User: A phenylalanine sits on a helix of this target, a TOBE domain-containing protein from a Betaproteobacteria bacterium, near the strand that a 75-residue minibinder pairs with. What can edits to the binder teach about this site?

Target: MSNRIAVMNAGRIEQIGRPAEIYERPATRFVAEFIGRMNFFTRDEKIVAIRPERARLATERPEIGFAVRGAVRHVLYLGATLEYHLTLDSGERALVEAQNDGNAPPFAAGSIVWFTAPAESCFGM

Starting binder: MLYIITGKRGDKVGDLIMEAEDSEEALKFVIDIQRKYGRVLSIIRESPDYIRVHVLVPSDPEPYIRTFIIRKIEQ

Folding the sequences together gives this model.
Amino acid sequence: MSNRIAVMNAGRIEQIGRPAEIYERPATRFVAEFIGRMNFFTRDEKIVAIRPERARLATERPEIGFAVRGAVRHVLYLGATLEYHLTLDSGERALVEAQNDGNAPPFAAGSIVWFTAPAESCFGM
Amino acid sequence: MLYIITGKRGDKVGDLIMEAEDSEEALKFVIDIQRKYGRVLSIIRESPDYIRVHVLVPSDPEPYIRTFIIRKIEQ
Repeated sequence: MSNRIAVMNAGRIEQIGRPAEIYERPATRFVAEFIGRMNFFTRDEKIVAIRPERARLATERPEIGFAVRGAVRHVLYLGATLEYHLTLDSGERALVEAQNDGNAPPFAAGSIVWFTAPAESCFGM
Repeated sequence: MLYIITGKRGDKVGDLIMEAEDSEEALKFVIDIQRKYGRVLSIIRESPDYIRVHVLVPSDPEPYIRTFIIRKIEQ
């Protein structure tokens, strides 16, 4: 559990740390994408990072938390999960992972939606 | 013992170095992470210290394959 790992890009060390640290707080986009998948947004001259599984889609802007508007580009069925691929109003692309509970997905390609996440799921890079 | 895990997607290549008791522990690390984001297509144990993993990743416009090569670093 306490073993340290090093993630390297073209012979350069990008980050060293314990697996949980690297997963929760990747130092660079390269590390985040090597370990898993991450959404990146520029807000107030900072990069905000939000994991696809920590994001949700809504029909209305929530009162609290991170929220940006966009459209569903398509929906992928992965078995126990669904993936919503979005183009946001900014032009940025985003990914939302949801559970496939056997019901019809609430959003289809072309749906206008809000990409949302609670504040505790957002971190800066 | 040290293992290097090389991840490939087209011409994008990255390495992760970790300490593990054997290649199976390193393999478990790769699988536990990758199945969150993709489907493991194959695990090929070419030798006790060389394992190749192929993962199908959903993407737009079509899915792609990531390859992971797990190798022991000789000390």

Advisor: The phenylalanine is target F34. Binder strand 2 pairs with target A6 and M8, helix 1 lies against target P19 and Y23, and a loop reaches target R73. All structures here are computed, and every statement about binding rests on a prediction for the interface, with nothing measured. Each variant is compared with the parent sequence, the best design so far.

User: What does R35K+S59G do? Binder R35 in helix 1 has no steady contact, and loop residue S59 grazes target L76 and H85.

Advisor: Computed binding holds level, so the parent sequence stays. K35 also makes no lasting contact, and G59 just brushes target H85. Neither original side chain seems to contribute much.

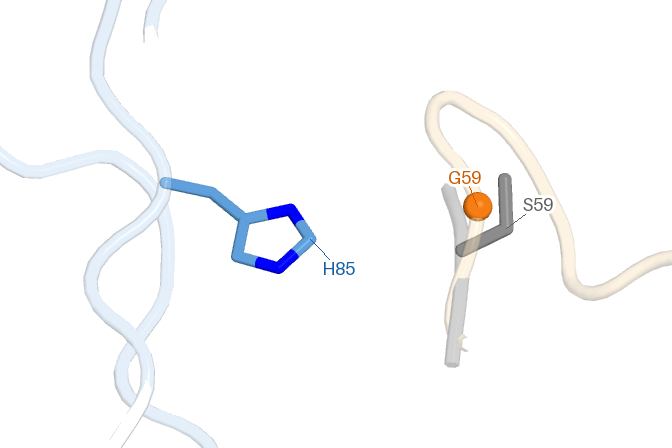
S59G beside target H85, with the old side chain gray, the new one orange and target residues blue. Each close-up shows one of several predicted models, with close polar atoms joined by dashes; the description keeps to bonds found in a majority of the models.

User: And I5L+I17L? Binder I5 on strand 1 grazes target F34, while I17 on strand 2 hydrogen-bonds to target A6 and packs against M8.

Advisor: The pair is computed to be neutral and is not kept. L5 still grazes F34. L17 loses the M8 packing but retains the A6 bond, which joins backbones and needs no particular side chain.

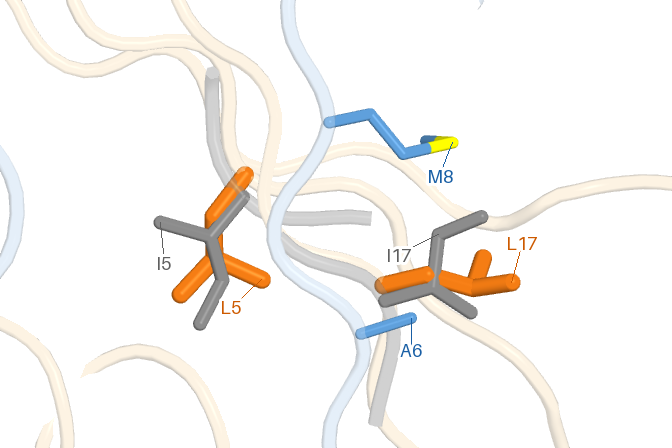
I17L and I5L, with target A6 and M8.

User: I17R+Y37F alters that strand position again, along with helix residue Y37, which hydrogen-bonds to target Y23 and R37 and rests on G36 and R37.

Advisor: This is a poorer predicted binder, with no reliable pose. Removing the tyrosine hydroxyl or placing a charge beside target M8 could be responsible.

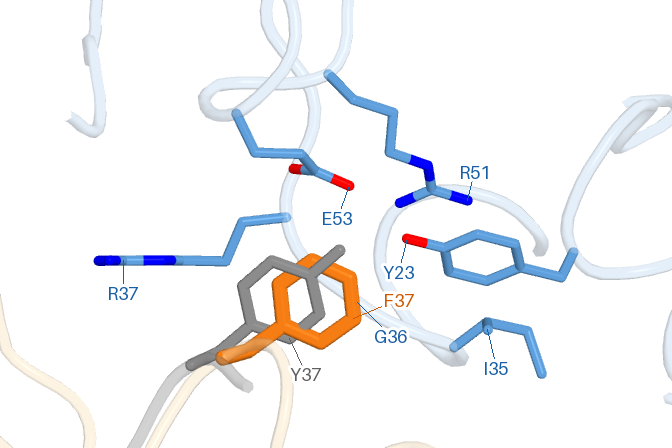
Y37F with target Y23, I35, G36, R37, R51 and E53.

User: How about F29M+D60T? Binder F29 in helix 1 packs against target I5 and P19, and loop residue D60 forms salt bridges with target R73 and R93.

Advisor: Computed binding goes down sharply, and the binder cannot be placed with confidence. Threonine cannot form those salt bridges, a plausible cause, though the lost ring may matter too.

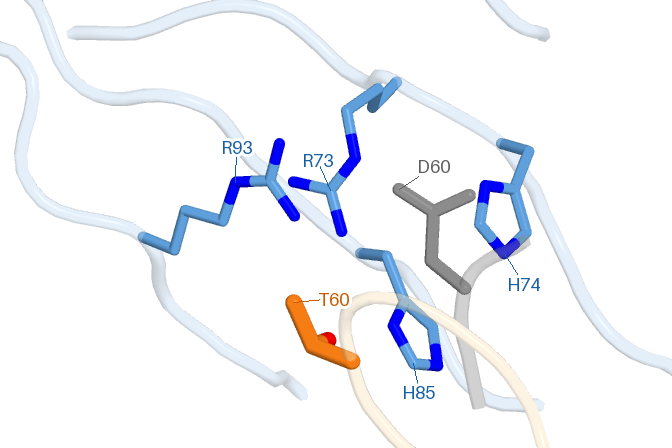
D60T laid onto the parent pose, with target R73, H74, H85 and R93.

User: G14L+D60N replaces the same aspartate, plus a strand 2 glycine that lightly touches target M8, F30 and F34.

Advisor: It is expected to reduce affinity greatly, and no dependable pose emerges. Asparagine keeps the shape of aspartate without its charge, while leucine may crowd the glycine's spot. Either could explain it.

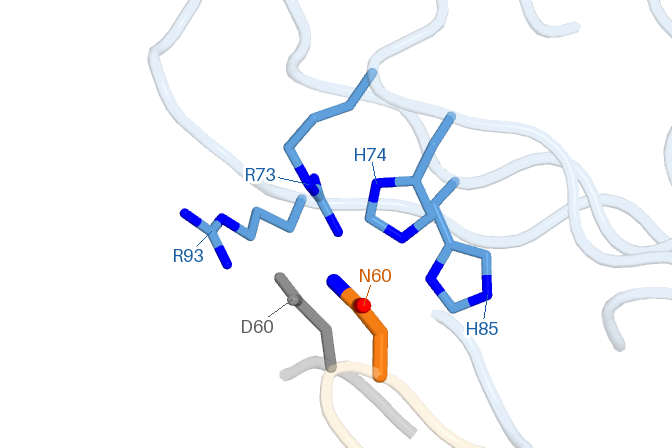
D60N with target R73, H74, H85 and R93.

User: What of K12F+F29L? Binder K12 on strand 2 has no steady contact, and F29 lies on target I5 and P19.

Advisor: Computed binding goes up, and this becomes the parent sequence. F12 packs against target F30, E33 and F34, while L29 keeps only P19. Covering an aromatic patch with a ring probably outweighs the contacts lost, including binder R66's hydrogen bond to target E33, although the edits are not separated.

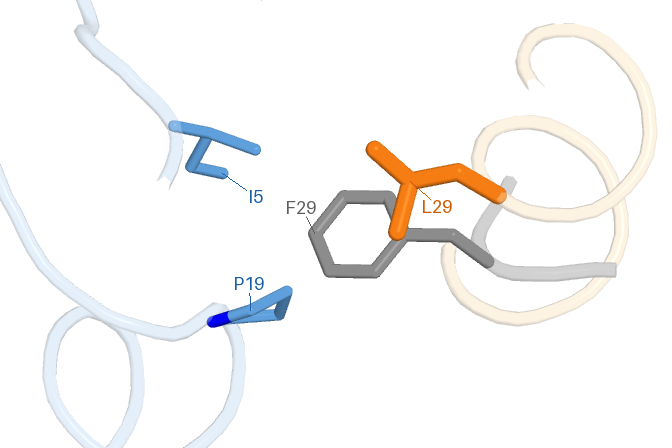
F29L with target I5 and P19.

User: Then F12D+Y37F? Binder F12 covers that patch, and Y37 rests on target G36 and R37.

Advisor: The combination is computed to be unfavorable. D12 makes no lasting contact, and F37 packs against target Y23 and G36. A carboxylate likely suits neither the aromatic rings nor nearby target E33, but the missing hydroxyl may share the blame.

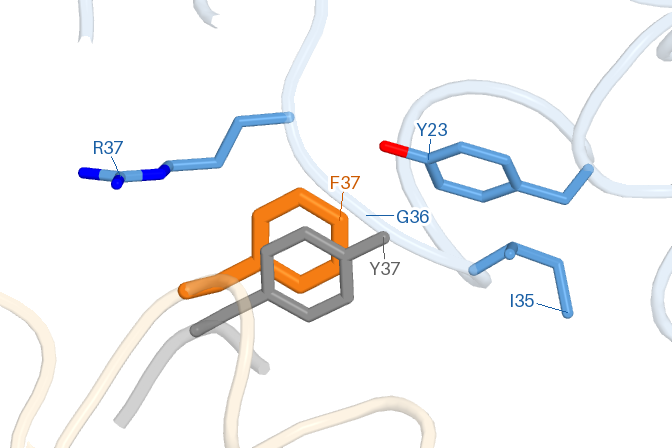
Y37F with target Y23, I35, G36 and R37.

User: In E19D+I33Y, binder E19 on strand 2 has a backbone hydrogen bond to target N3, and I33 in helix 1 just reaches target I35.

Advisor: This better predicted binder takes over as the parent sequence. D19 keeps the N3 bond. Y33 packs against target I5, P19, Y23 and I35 and hydrogen-bonds to the P19 backbone, and binder K36 now meets target Y23. Tyrosine appears to fill a hollow that isoleucine left open.

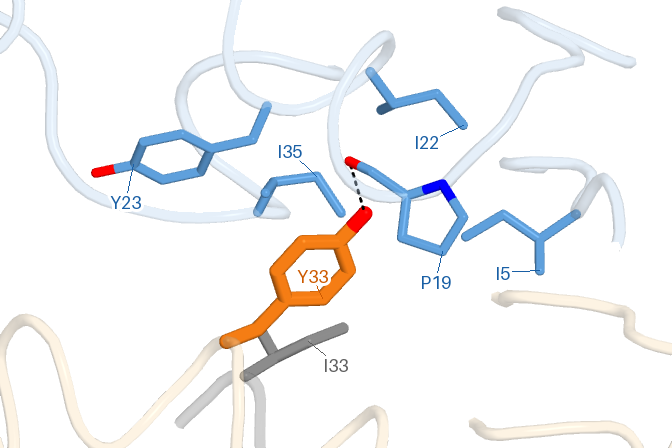
I33Y with target I5, P19, I22, Y23 and I35.

User: What happens with L16I+Q34T? Binder L16 on strand 2 packs against target V7 and F34, and Q34 in helix 1 skims target I35.

Advisor: The edits are expected to enhance affinity, and both enter the parent sequence. I16 packs against target I5 and F34, while T34 has no steady contact. Isoleucine's branched side chain generally suits strands, but the contacts do not clearly explain the gain.

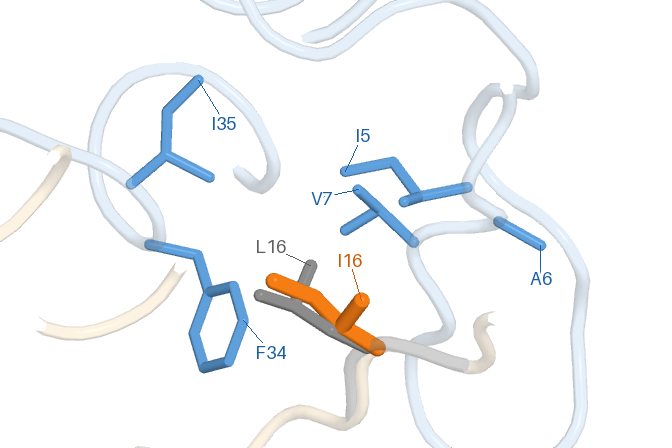
L16I with target I5, A6, V7, F34 and I35.

User: And F12Y+G14R? Binder F12 lies on target F30, E33 and F34, with G14 grazing M8, F30 and F34.

Advisor: Computed binding goes down steeply, leaving no trustworthy pose. Arginine may be too large and polar for the glycine's place, and the added hydroxyl may also disturb the patch.

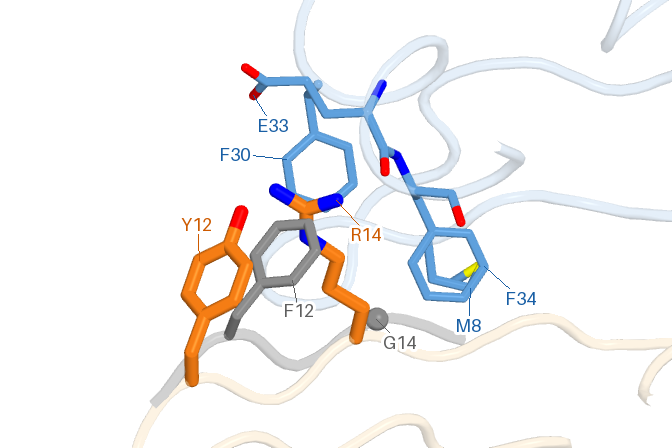
G14R and F12Y with target M8, F30, E33 and F34.

User: Y33R+D60L replaces the binder tyrosine lying among target I5, P19, Y23 and I35, and the aspartate paired with target R73.

Advisor: That makes a poorer predicted binder. R33 retains only target Y23, and L60 packs against target H74 and H85. The new packing apparently cannot make up for losing both the filled hollow and the salt bridge.

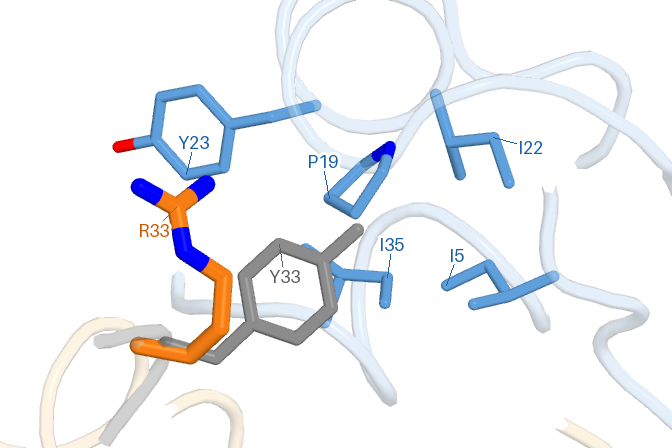
Y33R with target I5, P19, I22, Y23 and I35.

User: What about I16L+M18V on strand 2? Binder I16 touches target I5 and F34, and M18 touches target I5.

Advisor: Predicted affinity is essentially unchanged, so the parent sequence stands. L16 packs against target V7 and F34, and V18 still meets I5. Both positions seem to accept similar nonpolar side chains, which cautions against crediting isoleucine alone for the earlier gain.

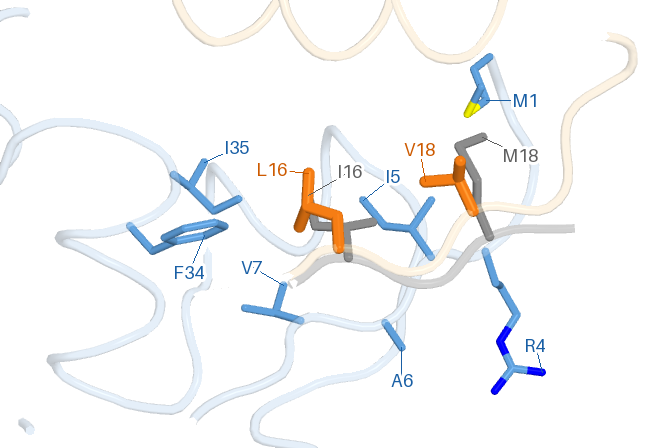
I16L and M18V with target M1, R4, I5, A6, V7, F34 and I35.

User: F12Y+D15V changes the binder ring on the F30 patch, and strand 2 residue D15, which packs against target M8 and pairs with its backbone.

Advisor: It is computed to be unfavorable. Y12 has no steady contact, and V15 keeps the backbone bond without the packing. Even a hydroxyl may unseat the ring, though valine could contribute to the loss.

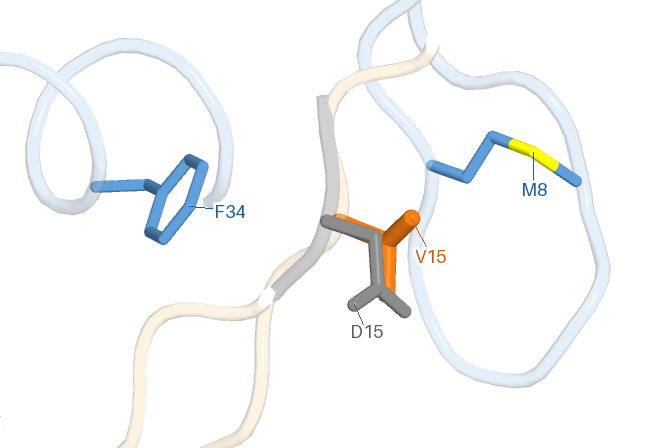
D15V with target M8 and F34.

User: How does K36L+Y37I fare? In helix 1, binder K36 leans on target Y23, and Y37 on target G36 and R37.

Advisor: Computed binding goes down. Both replacements keep those partners, but binder Y33 loses target Y23. The helix may sit a little differently, though the contacts offer only a weak explanation.

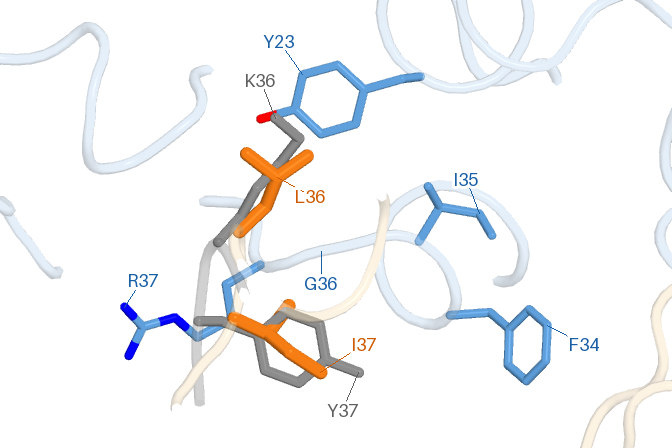
Y37I and K36L with target Y23, F34, I35, G36 and R37.

User: And R39A+R66Q? Binder R39 on strand 3 grazes target L78, while R66 on strand 5 packs against target F34 and hydrogen-bonds to its backbone.

Advisor: No real change in affinity is expected, and neither edit is kept. A39 makes no steady contact, and Q66 preserves the hydrogen bond without the packing. A neutral donor seems sufficient there.

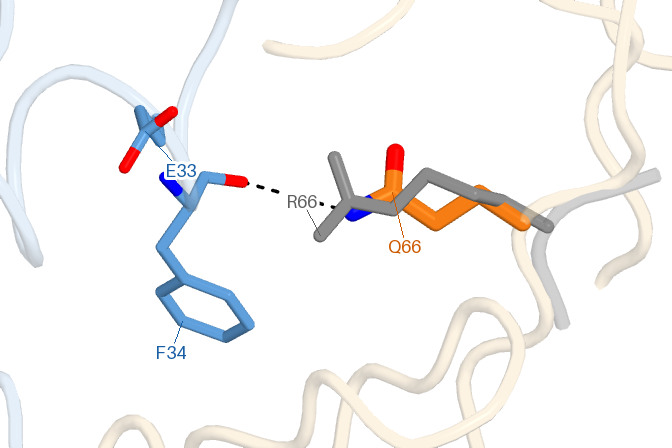
R66Q with target E33 and F34.

User: F12N+G14M edits the binder phenylalanine covering target F30, E33 and F34, and the glycine grazing M8, F30 and F34.

Advisor: The result is a much poorer predicted binder. N12 only brushes F34. M14 packs against target V7, F30, F34 and I35, but binder I16 loses F34. Methionine may intrude on its neighbor's packing, and its contacts evidently do not rescue a design lacking the ring.

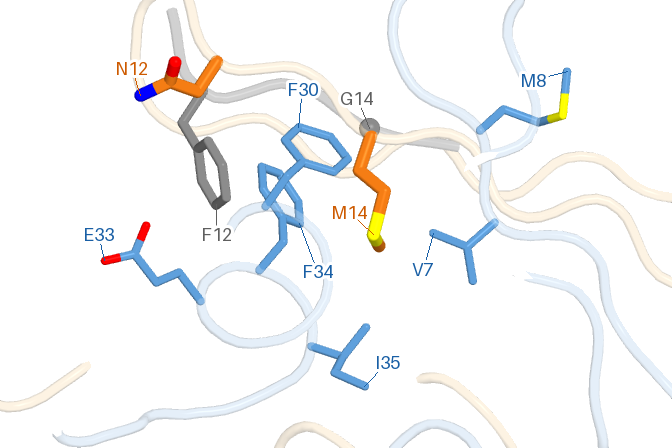
G14M and F12N with target V7, M8, F30, E33, F34 and I35.

User: What about D15W+L29K? Binder D15 pairs with and packs against target M8, and L29 sits on target I5 and P19.

Advisor: This is computed to be strongly unfavorable. W15 keeps M8 and adds target N9, but K29 only skims target M1 and N3. Binder Y33 loses its bond to target P19 and its packing on Y23. A charge on this nonpolar surface probably unsettles the helix, although tryptophan is not cleared.

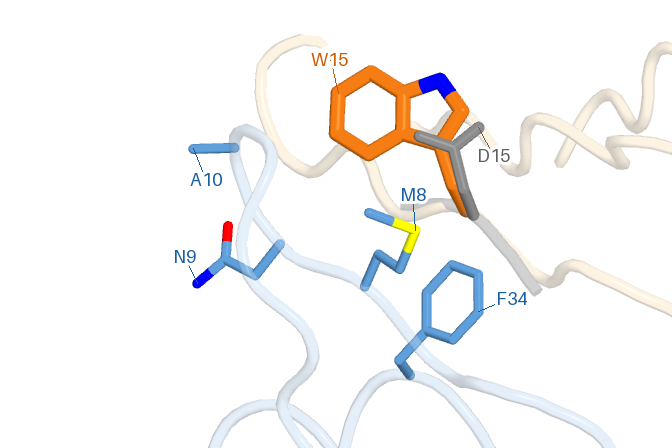
D15W with target M8, N9, A10 and F34.

User: And I17L+L29I? Binder I17 pairs with the backbone of target A6, and L29 packs against target I5 and P19.

Advisor: Computed binding stays about where it is. L17 keeps the pairing and picks up target M8, while I29 holds P19 alone. These similar side chains seem to trade minor contacts, and the parent sequence remains.

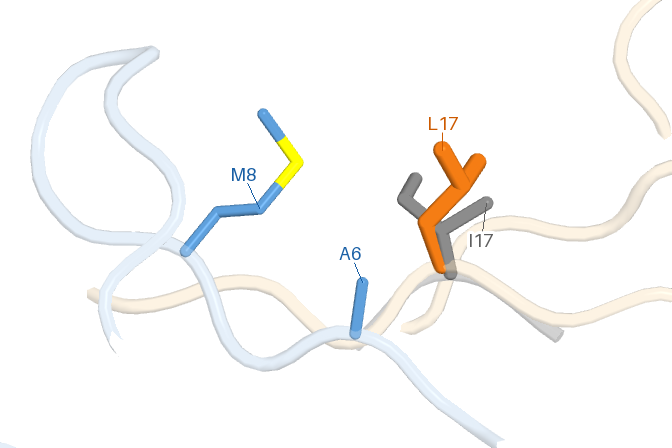
I17L with target A6 and M8.

User: Which design comes out best overall?

Advisor: The one carrying K12F+L16I+E19D+F29L+I33Y+Q34T. It is a far better predicted binder than the start, with a confidently modelled interface.

Final binder: MLYIITGKRGDFVGDIIMDAEDSEEALKLVIDYTRKYGRVLSIIRESPDYIRVHVLVPSDPEPYIRTFIIRKIEQ

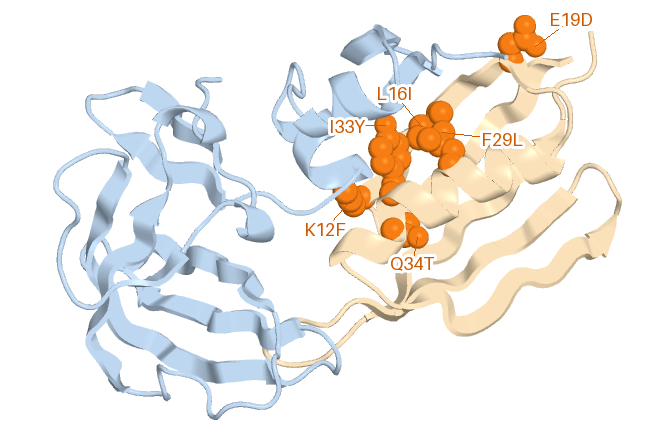
The final complex, with the target pale blue, the binder pale orange and side chains that differ from the start as orange spheres.

User: What does this target want from a binder?

Advisor: The predictions favor a strand paired with target M8 and A6 through binder positions 15 and 17, with nonpolar side chains at 16 and 18 against target F34 and I5. They favor phenylalanine at binder position 12 over target F30 and F34, and glycine at 14.

On the binder helix, they favor leucine or isoleucine at 29 against target P19, tyrosine at 33 among target I5, P19, Y23 and I35, and tyrosine at 37 over target G36 and R37. Binder D60 supplies a negative charge for target R73, and arginine or glutamine at 66 can hydrogen-bond to the target F34 backbone.

Because the edits come in pairs, individual roles remain inferences. Still, the predictions argue against polar replacements at binder position 12, bulk at 14, positive charge at 17, 29 or 33, and losing the charge at 60.